# Nanobody variants against a bacterial ester cyclase

Target, a bacterial ester cyclase: MTLKTIATRWIEEIWRPGDLATFFELHAAQFADRSPSDRPADREAYRQSILDLYAAFPDFFTVIDDLVCDEAAGKAAIRWTATGTHQGAFMGIEPTGRVITFHGIEIIRVVEDRIVERWGEWDGLVIYAQLTSSDALR

Starting nanobody (both chains numbered sequentially): ELQLVESGGGLVQAGGSLTVSCAASGRLISDFHIGWSRQAPGKERELVAVIFSDGGIEYADTVKGRFTISRDNAKNTLYLQMNSLKPEDTAMYYCAALGVGNYRDVYWGQGTQVTVSG

Structure prediction before any mutation:
């Protein structure tokens, strides 16, 4: 598979509503999350963080805004937009029913058609502001 | 692990002033976006004021000009000075901290009650 194909499958099969059926196919056993925040960096902790996100936002849905591939390095950079409806507790806030929208960037490194590393950046404050009914961050 | 404890809430007459405090332990508040949110009965939780980790400050429009947020990094303590209080300011006031970047967890205190009468 190409880097473009793997990055596209990653967004469409992992970061859209579903059962994560291809998670273990797409992520190497030695997968390391390089942006784990307060979580462990291993593959299982990453999988659980995705499940927790879907518990709070069952309709969580990500689109690719931009995709840049470096074939020599085996890396893809994905600029994305995500949406979700707040239907479970998140950030200590009980469900509000609000639709949130936020943006971010992911970099994945791929070896032998499997993701071995990921770096991700997005702004938690943007989500928090949307969940708290605040005009302070408009 | 960051812990937050609010204090200084109470009953105050409309037009009065009150300062609430948030004592932090375990981590430095300078490493966080840290601020005040409030929740009145039957209402959603509302962000009132925040100090970003870079020192920038923002207020909700409903409190701008009346409330002042500040911090003392040496005491690891956040403050909210509330002036010209209105009955609409009656709420439980919560201290909250959010890690910089892609953090998904918010540290909350237990809250302190502010009641504005008259």
């Amino acid at each position: 598979m190409t880097l473009k194909t793997i990055a596209t499958r990653w967004i469409e099969e992992i970061w859209r509503p579903g059962d994560l059926a291809t998670f273990f196919e797409l992520h190497a056993a030695q997968f390391a999350d390089r942006s784990p925040s307060d979580r462990p960096a291993d593959r299982e902790a990453y999988r659980q963080s995705i499940l927790d996100l879907y518990a709070a936002f069952p309709d969580f849905f990500t689109v690719i805004d931009d995709l840049v591939c470096d074939e020599a390095a085996g890396k893809a950079a994905i600029r994305w937009t995500a949406t979700g409806t707040h239907q479970g507790a998140f950030m200590g806030i009980e469900p509000t029913g609000r639709v949130i929208t936020f943006h971010g960037i992911e970099i994945i490194r791929v070896v032998e058609d499997r993701i071995v590393e990921r770096w991700g950046e997005w702004d938690g404050l943007v989500i928090y502001a949307q969940l708290t009914s605040s005009d302070a961050l408009r | 692990e960051l812990q937050l404890v609010e204090s200084g809430g109470g009953l105050v007459q409309a037009g009065g002033s009150l300062t609430v405090s948030c004592a932090a332990s375990g981590r430095l508040i300078s490493d966080f976006h840290i601020g005040w949110s409030r929740q009145a009965p039957g209402k959603e939780r509302e962000l009132v004021a925040v100090i970003f980790s870079d020192g920038g400050i923002e207020y909700a429009d409903t409190v701008k000009g009346r409330f002042t947020i500040s911090r003392d990094n040496a005491k690891n303590t956040l403050y909210l000075q509330m002036n010209s209080l209105k009955p609409e300011d009656t709420a439980m006031y919560y201290c909250a901290a959010l890690g910089v970047g892609n953090y998904r967890d918010v540290y909350w205190g237990q809250g302190t009650q502010v009641t504005v009468s008259g």

All structures and outcomes here were predicted by a model, not measured, and real binding may differ.

## The CDR3 loop

Trial 1, L98D+Y103L, ranked worse than the start. The binder's L98 had rested against target G124 and L125, and its Y103 against target S37 and D38. The variant could not be placed reliably. A charge beside a hydrophobic patch may have been costly, but neither mutation was tested alone.

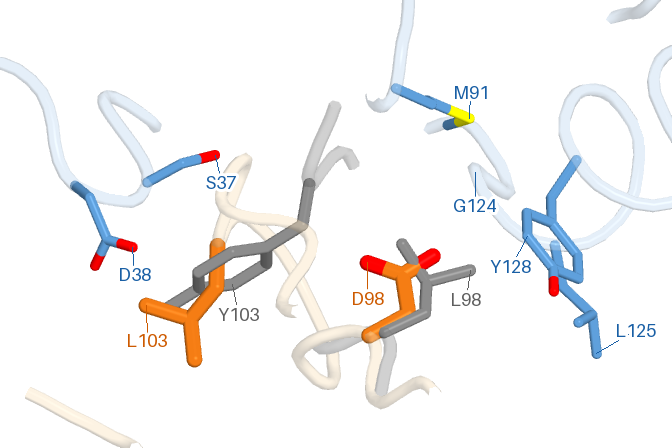
L98D+Y103L laid onto the earlier pose near target S37, D38, G124 and L125, with old side chains gray, new ones orange and target residues blue. Each close-up shows one of several predicted models, with close polar atoms joined by dashes; a bond that most other predictions lack is treated as absent in the text.

In trial 2, N102S was predicted to be harmful. Binder N102 had hydrogen-bonded to target S37 and the backbones of G120 and W122. No dependable pose emerged with serine, which was perhaps too short to bridge these partners.

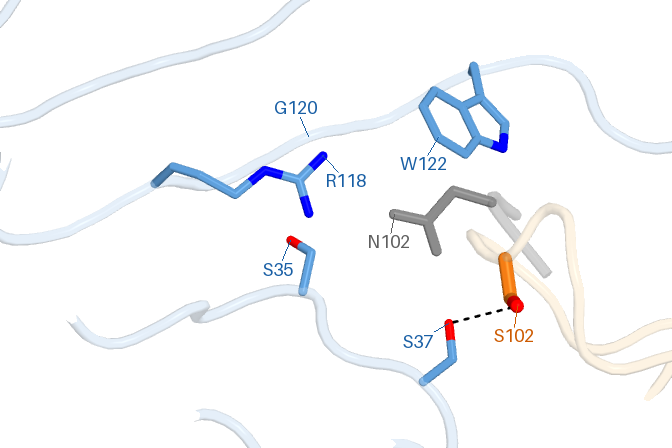
N102S beside target S37, G120 and W122.

Trial 3, N102Y+V106I, ranked worse. It replaced the binder's hydrogen-bonding amide at 102 with a large ring and enlarged V106, which had nestled against target M91 and Y128. Either mutation could have caused crowding, though the new pose was too uncertain to tell.

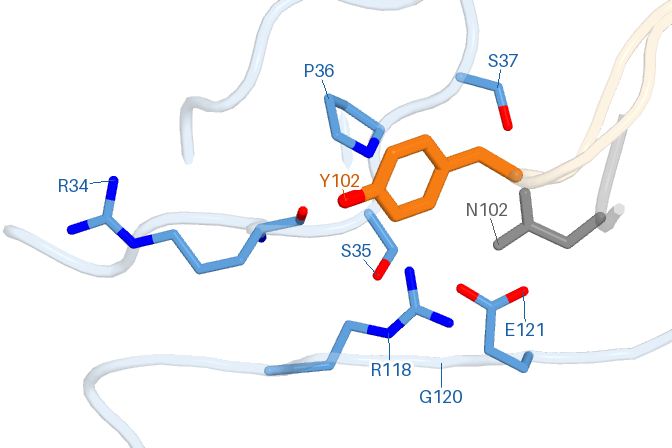
N102Y laid onto the earlier pose near target S35, S37 and G120.

Trial 4, Y103V, ranked better and became the running best. Where tyrosine had leaned on target S37 and D38, valine only grazed S37, M91, W122 and G124. Binder N102 lost its side-chain hydrogen bond to target S37, and binder D105 now lay near the like-charged target D38. These contacts did not explain the gain.

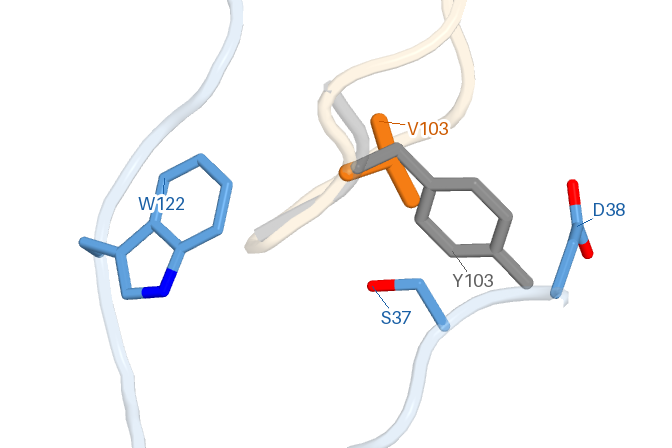
Y103V beside target S37, D38 and W122.

In trial 5, G101F+V103W made binding far less likely, by the model. Binder G101 had shared a backbone hydrogen bond with target G124, while V103 had made only light contact. The variant had no reliable placement, possibly because two aromatic rings overfilled a stretch that ran close to the target.

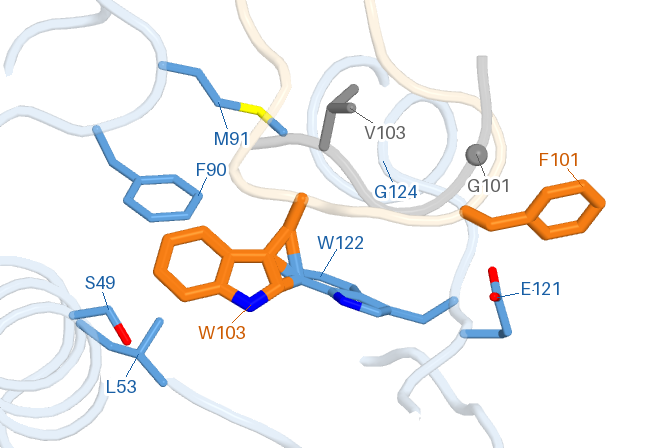
G101F+V103W near target F90, M91, W122 and G124.

Trial 6, G101P+R104W, ranked far worse than the running best. Binder R104 had lain along target L53, F90 and W122 and hydrogen-bonded to the S49 backbone, despite the nearby positive R39. Tryptophan lacks arginine's flexible reach, and proline at 101 restricts the backbone and removes its amide hydrogen. Either might explain why no trustworthy pose was found.

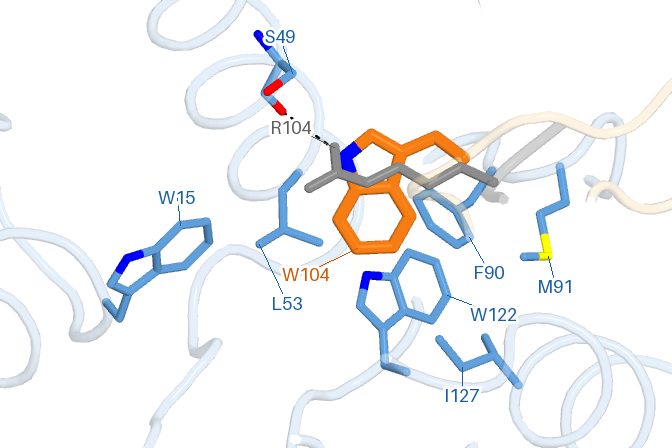
R104W among target S49, L53, F90 and W122.

Trial 7 repeated N102S, now alongside V103, and it was predicted to be very harmful. Binder N102 had held backbone-mediated hydrogen bonds with target S37, G120 and W122, whereas the serine's contacts could not be established. Losing the amide's reach to G120 was a plausible cause.

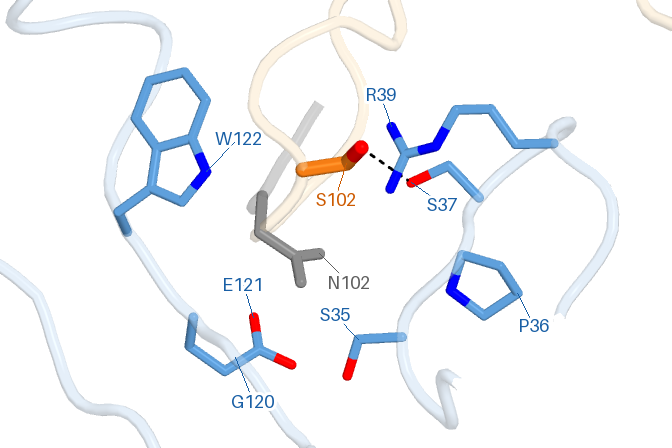
N102S near target S37, G120, E121 and W122.

## CDR2 and the hydrophobic patch around target L125

V50I, in trial 8, was predicted to be helpful and joined Y103V in the running best. In CDR2, the binder's valine had just brushed target L137, and isoleucine brushed both L125 and L137. The extra carbon probably filled a little space between the two leucines.

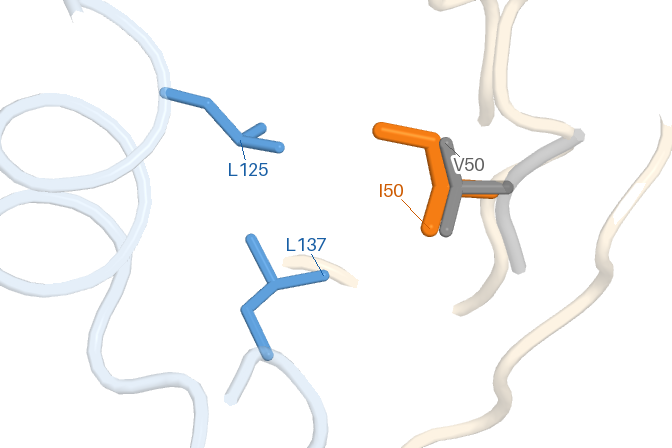
V50I beside target L125 and L137.

Trial 9, L98W, ranked far worse. In CDR3, binder L98 had fitted against L125 and Y128 on a target helix. The tryptophan variant could not be positioned with confidence, and its indole was probably too bulky for that surface.

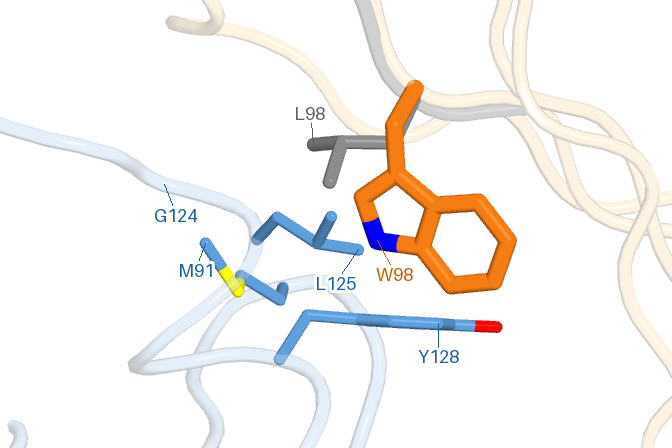
L98W laid onto the earlier pose near target M91, L125 and Y128.

## CDR3 along target G120 to Y128

With N102G in trial 10, the model rated binding far less likely. Binder N102 had bonded to the target G120 backbone and rested on W122, and no convincing pose remained without it. Removing the side chain may have both cost that bond and loosened the loop.

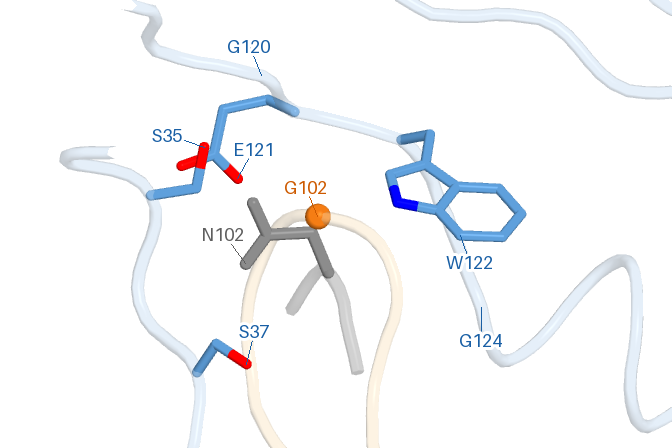
N102G near target S37, G120 and W122.

Trial 11, V106F, was predicted to be very harmful. Binder V106 had sat against target M91 and Y128, but phenylalanine gave no reliable complex. Both side chains are hydrophobic, so size or shape was the likelier problem.

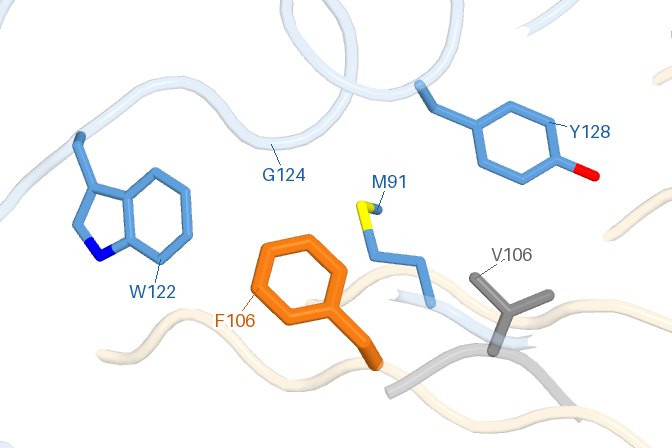
V106F near target M91, W122 and Y128.

In trial 12, G101A ranked worse. The binder's backbone hydrogen bond to target G124 disappeared, and alanine only skimmed E121. Binder N102 traded its bonds to target G120 and W122 for bonds to S35 and S37. Binder L98 lost its packing against target L125, although the binder's framework S37 gained a hydrogen bond to target Y128. One methyl group seemed enough to shift the loop off its backbone pairing.

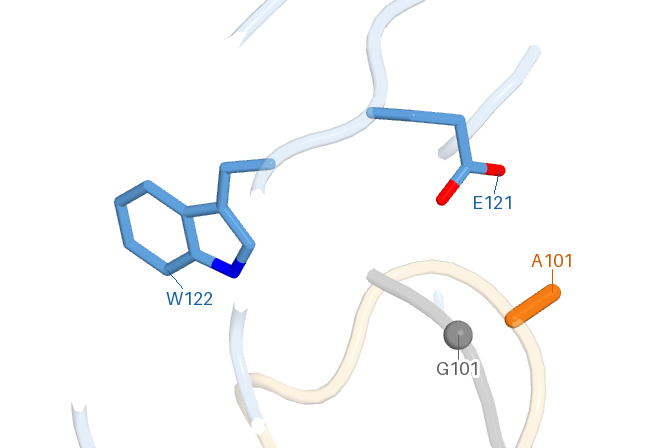
G101A beside target E121 and W122.

Trial 13, N102M, ranked far worse. The hydrogen bonds from binder N102 to target S37, G120 and W122 gave way to an uncertain pose. Methionine is longer and has no side-chain hydrogen-bond donor, which probably suited this polar stretch poorly.

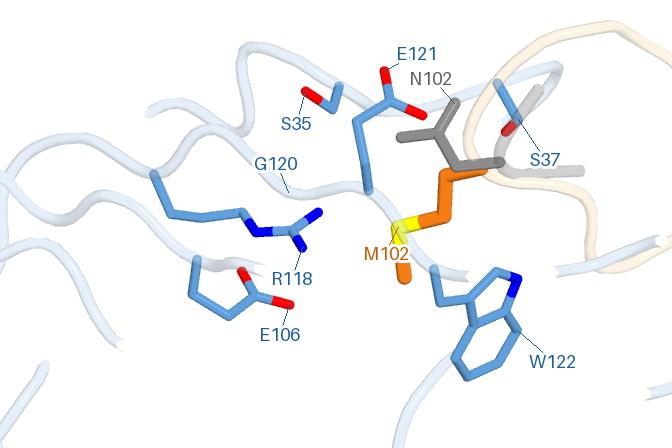
N102M near target S37, R118, G120 and W122.

Trial 14, N102S+D105K, was more likely to bind, by the model, and both mutations entered the running best. Binder S102 kept the backbone pairing and packing with target W122 and added a hydrogen bond to its backbone, while the bonds to S37 and G120 were lost. Binder K105 only lightly touched target D38, but it removed the like-charge pairing there. Binder I50 also settled against target L137, and binder W108 lost its packing on target Y128.

Since N102S alone had twice ranked worse, relief of charge repulsion was a plausible reason for the gain. However, D105K was never tried alone, and the earlier serine variants lacked I50, so the credit went to the pair.

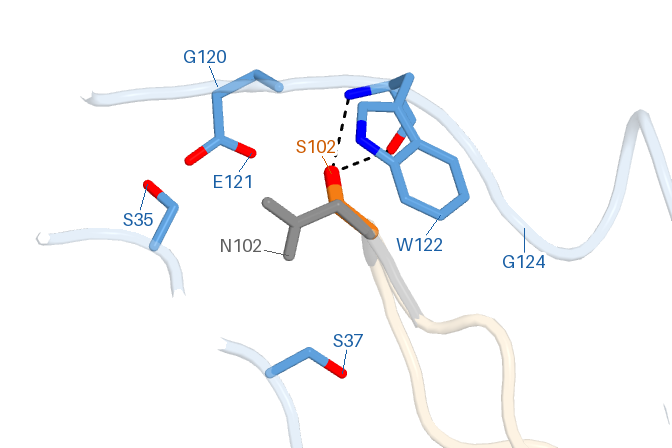
N102S near target S37, G120, W122 and G124.

In trial 15, S102W was predicted to be very harmful. Binder S102 had made two hydrogen bonds with the target W122 backbone, and the tryptophan variant could not be placed dependably. So close an approach probably left no room for an indole.

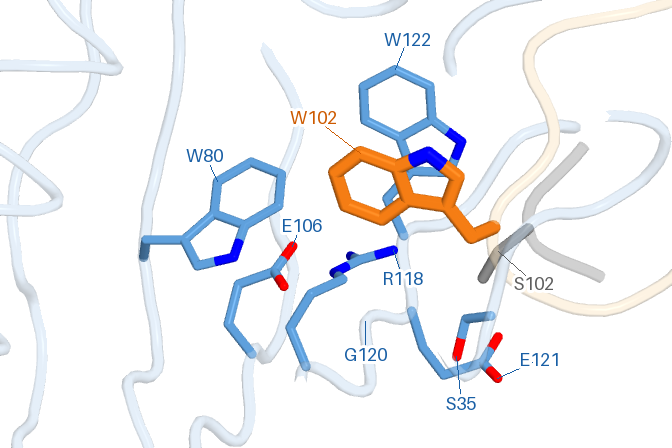
S102W near target W80, R118, G120 and W122.

## The whole interface

The best design overall came from trial 14, carried V50I+N102S+Y103V+D105K, and ranked far better than the start, with a confidently predicted interface.

Its sequence: ELQLVESGGGLVQAGGSLTVSCAASGRLISDFHIGWSRQAPGKERELVAIIFSDGGIEYADTVKGRFTISRDNAKNTLYLQMNSLKPEDTAMYYCAALGVGSVRKVYWGQGTQVTVSG

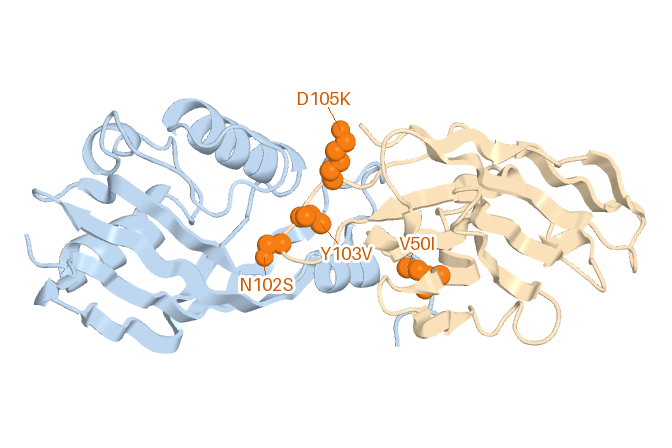
The final complex, with the target pale blue, the binder pale orange and the side chains of V50I+N102S+Y103V+D105K as orange spheres.

The predictions favored a CDR3 that paired its backbone with target W122 and G124, using glycine at 101 and a small polar residue at 102: asparagine, or serine when accompanied by K105. They also favored moderate aliphatic side chains on the binder, with I50 against target L137, L98 against L125 and Y128, V106 against M91 and Y128, and valine over tyrosine at 103.

Binder R104 supplied a long contact across target S49, L53, F90 and W122, though it was never mutated alone. Untested binder positions completed the modelled interface: H33 and F52 on target L125, L47 on target A136 and L137, E44 in a salt bridge with target R98, and D61 and W108 hydrogen-bonded to target D135 and M91, respectively.

The predictions argued against aromatic bulk at binder positions 98, 102 and 106, even a methyl group at 101, and glycine or methionine at 102. Less certainly, they disfavored a negative charge at 105, facing target D38.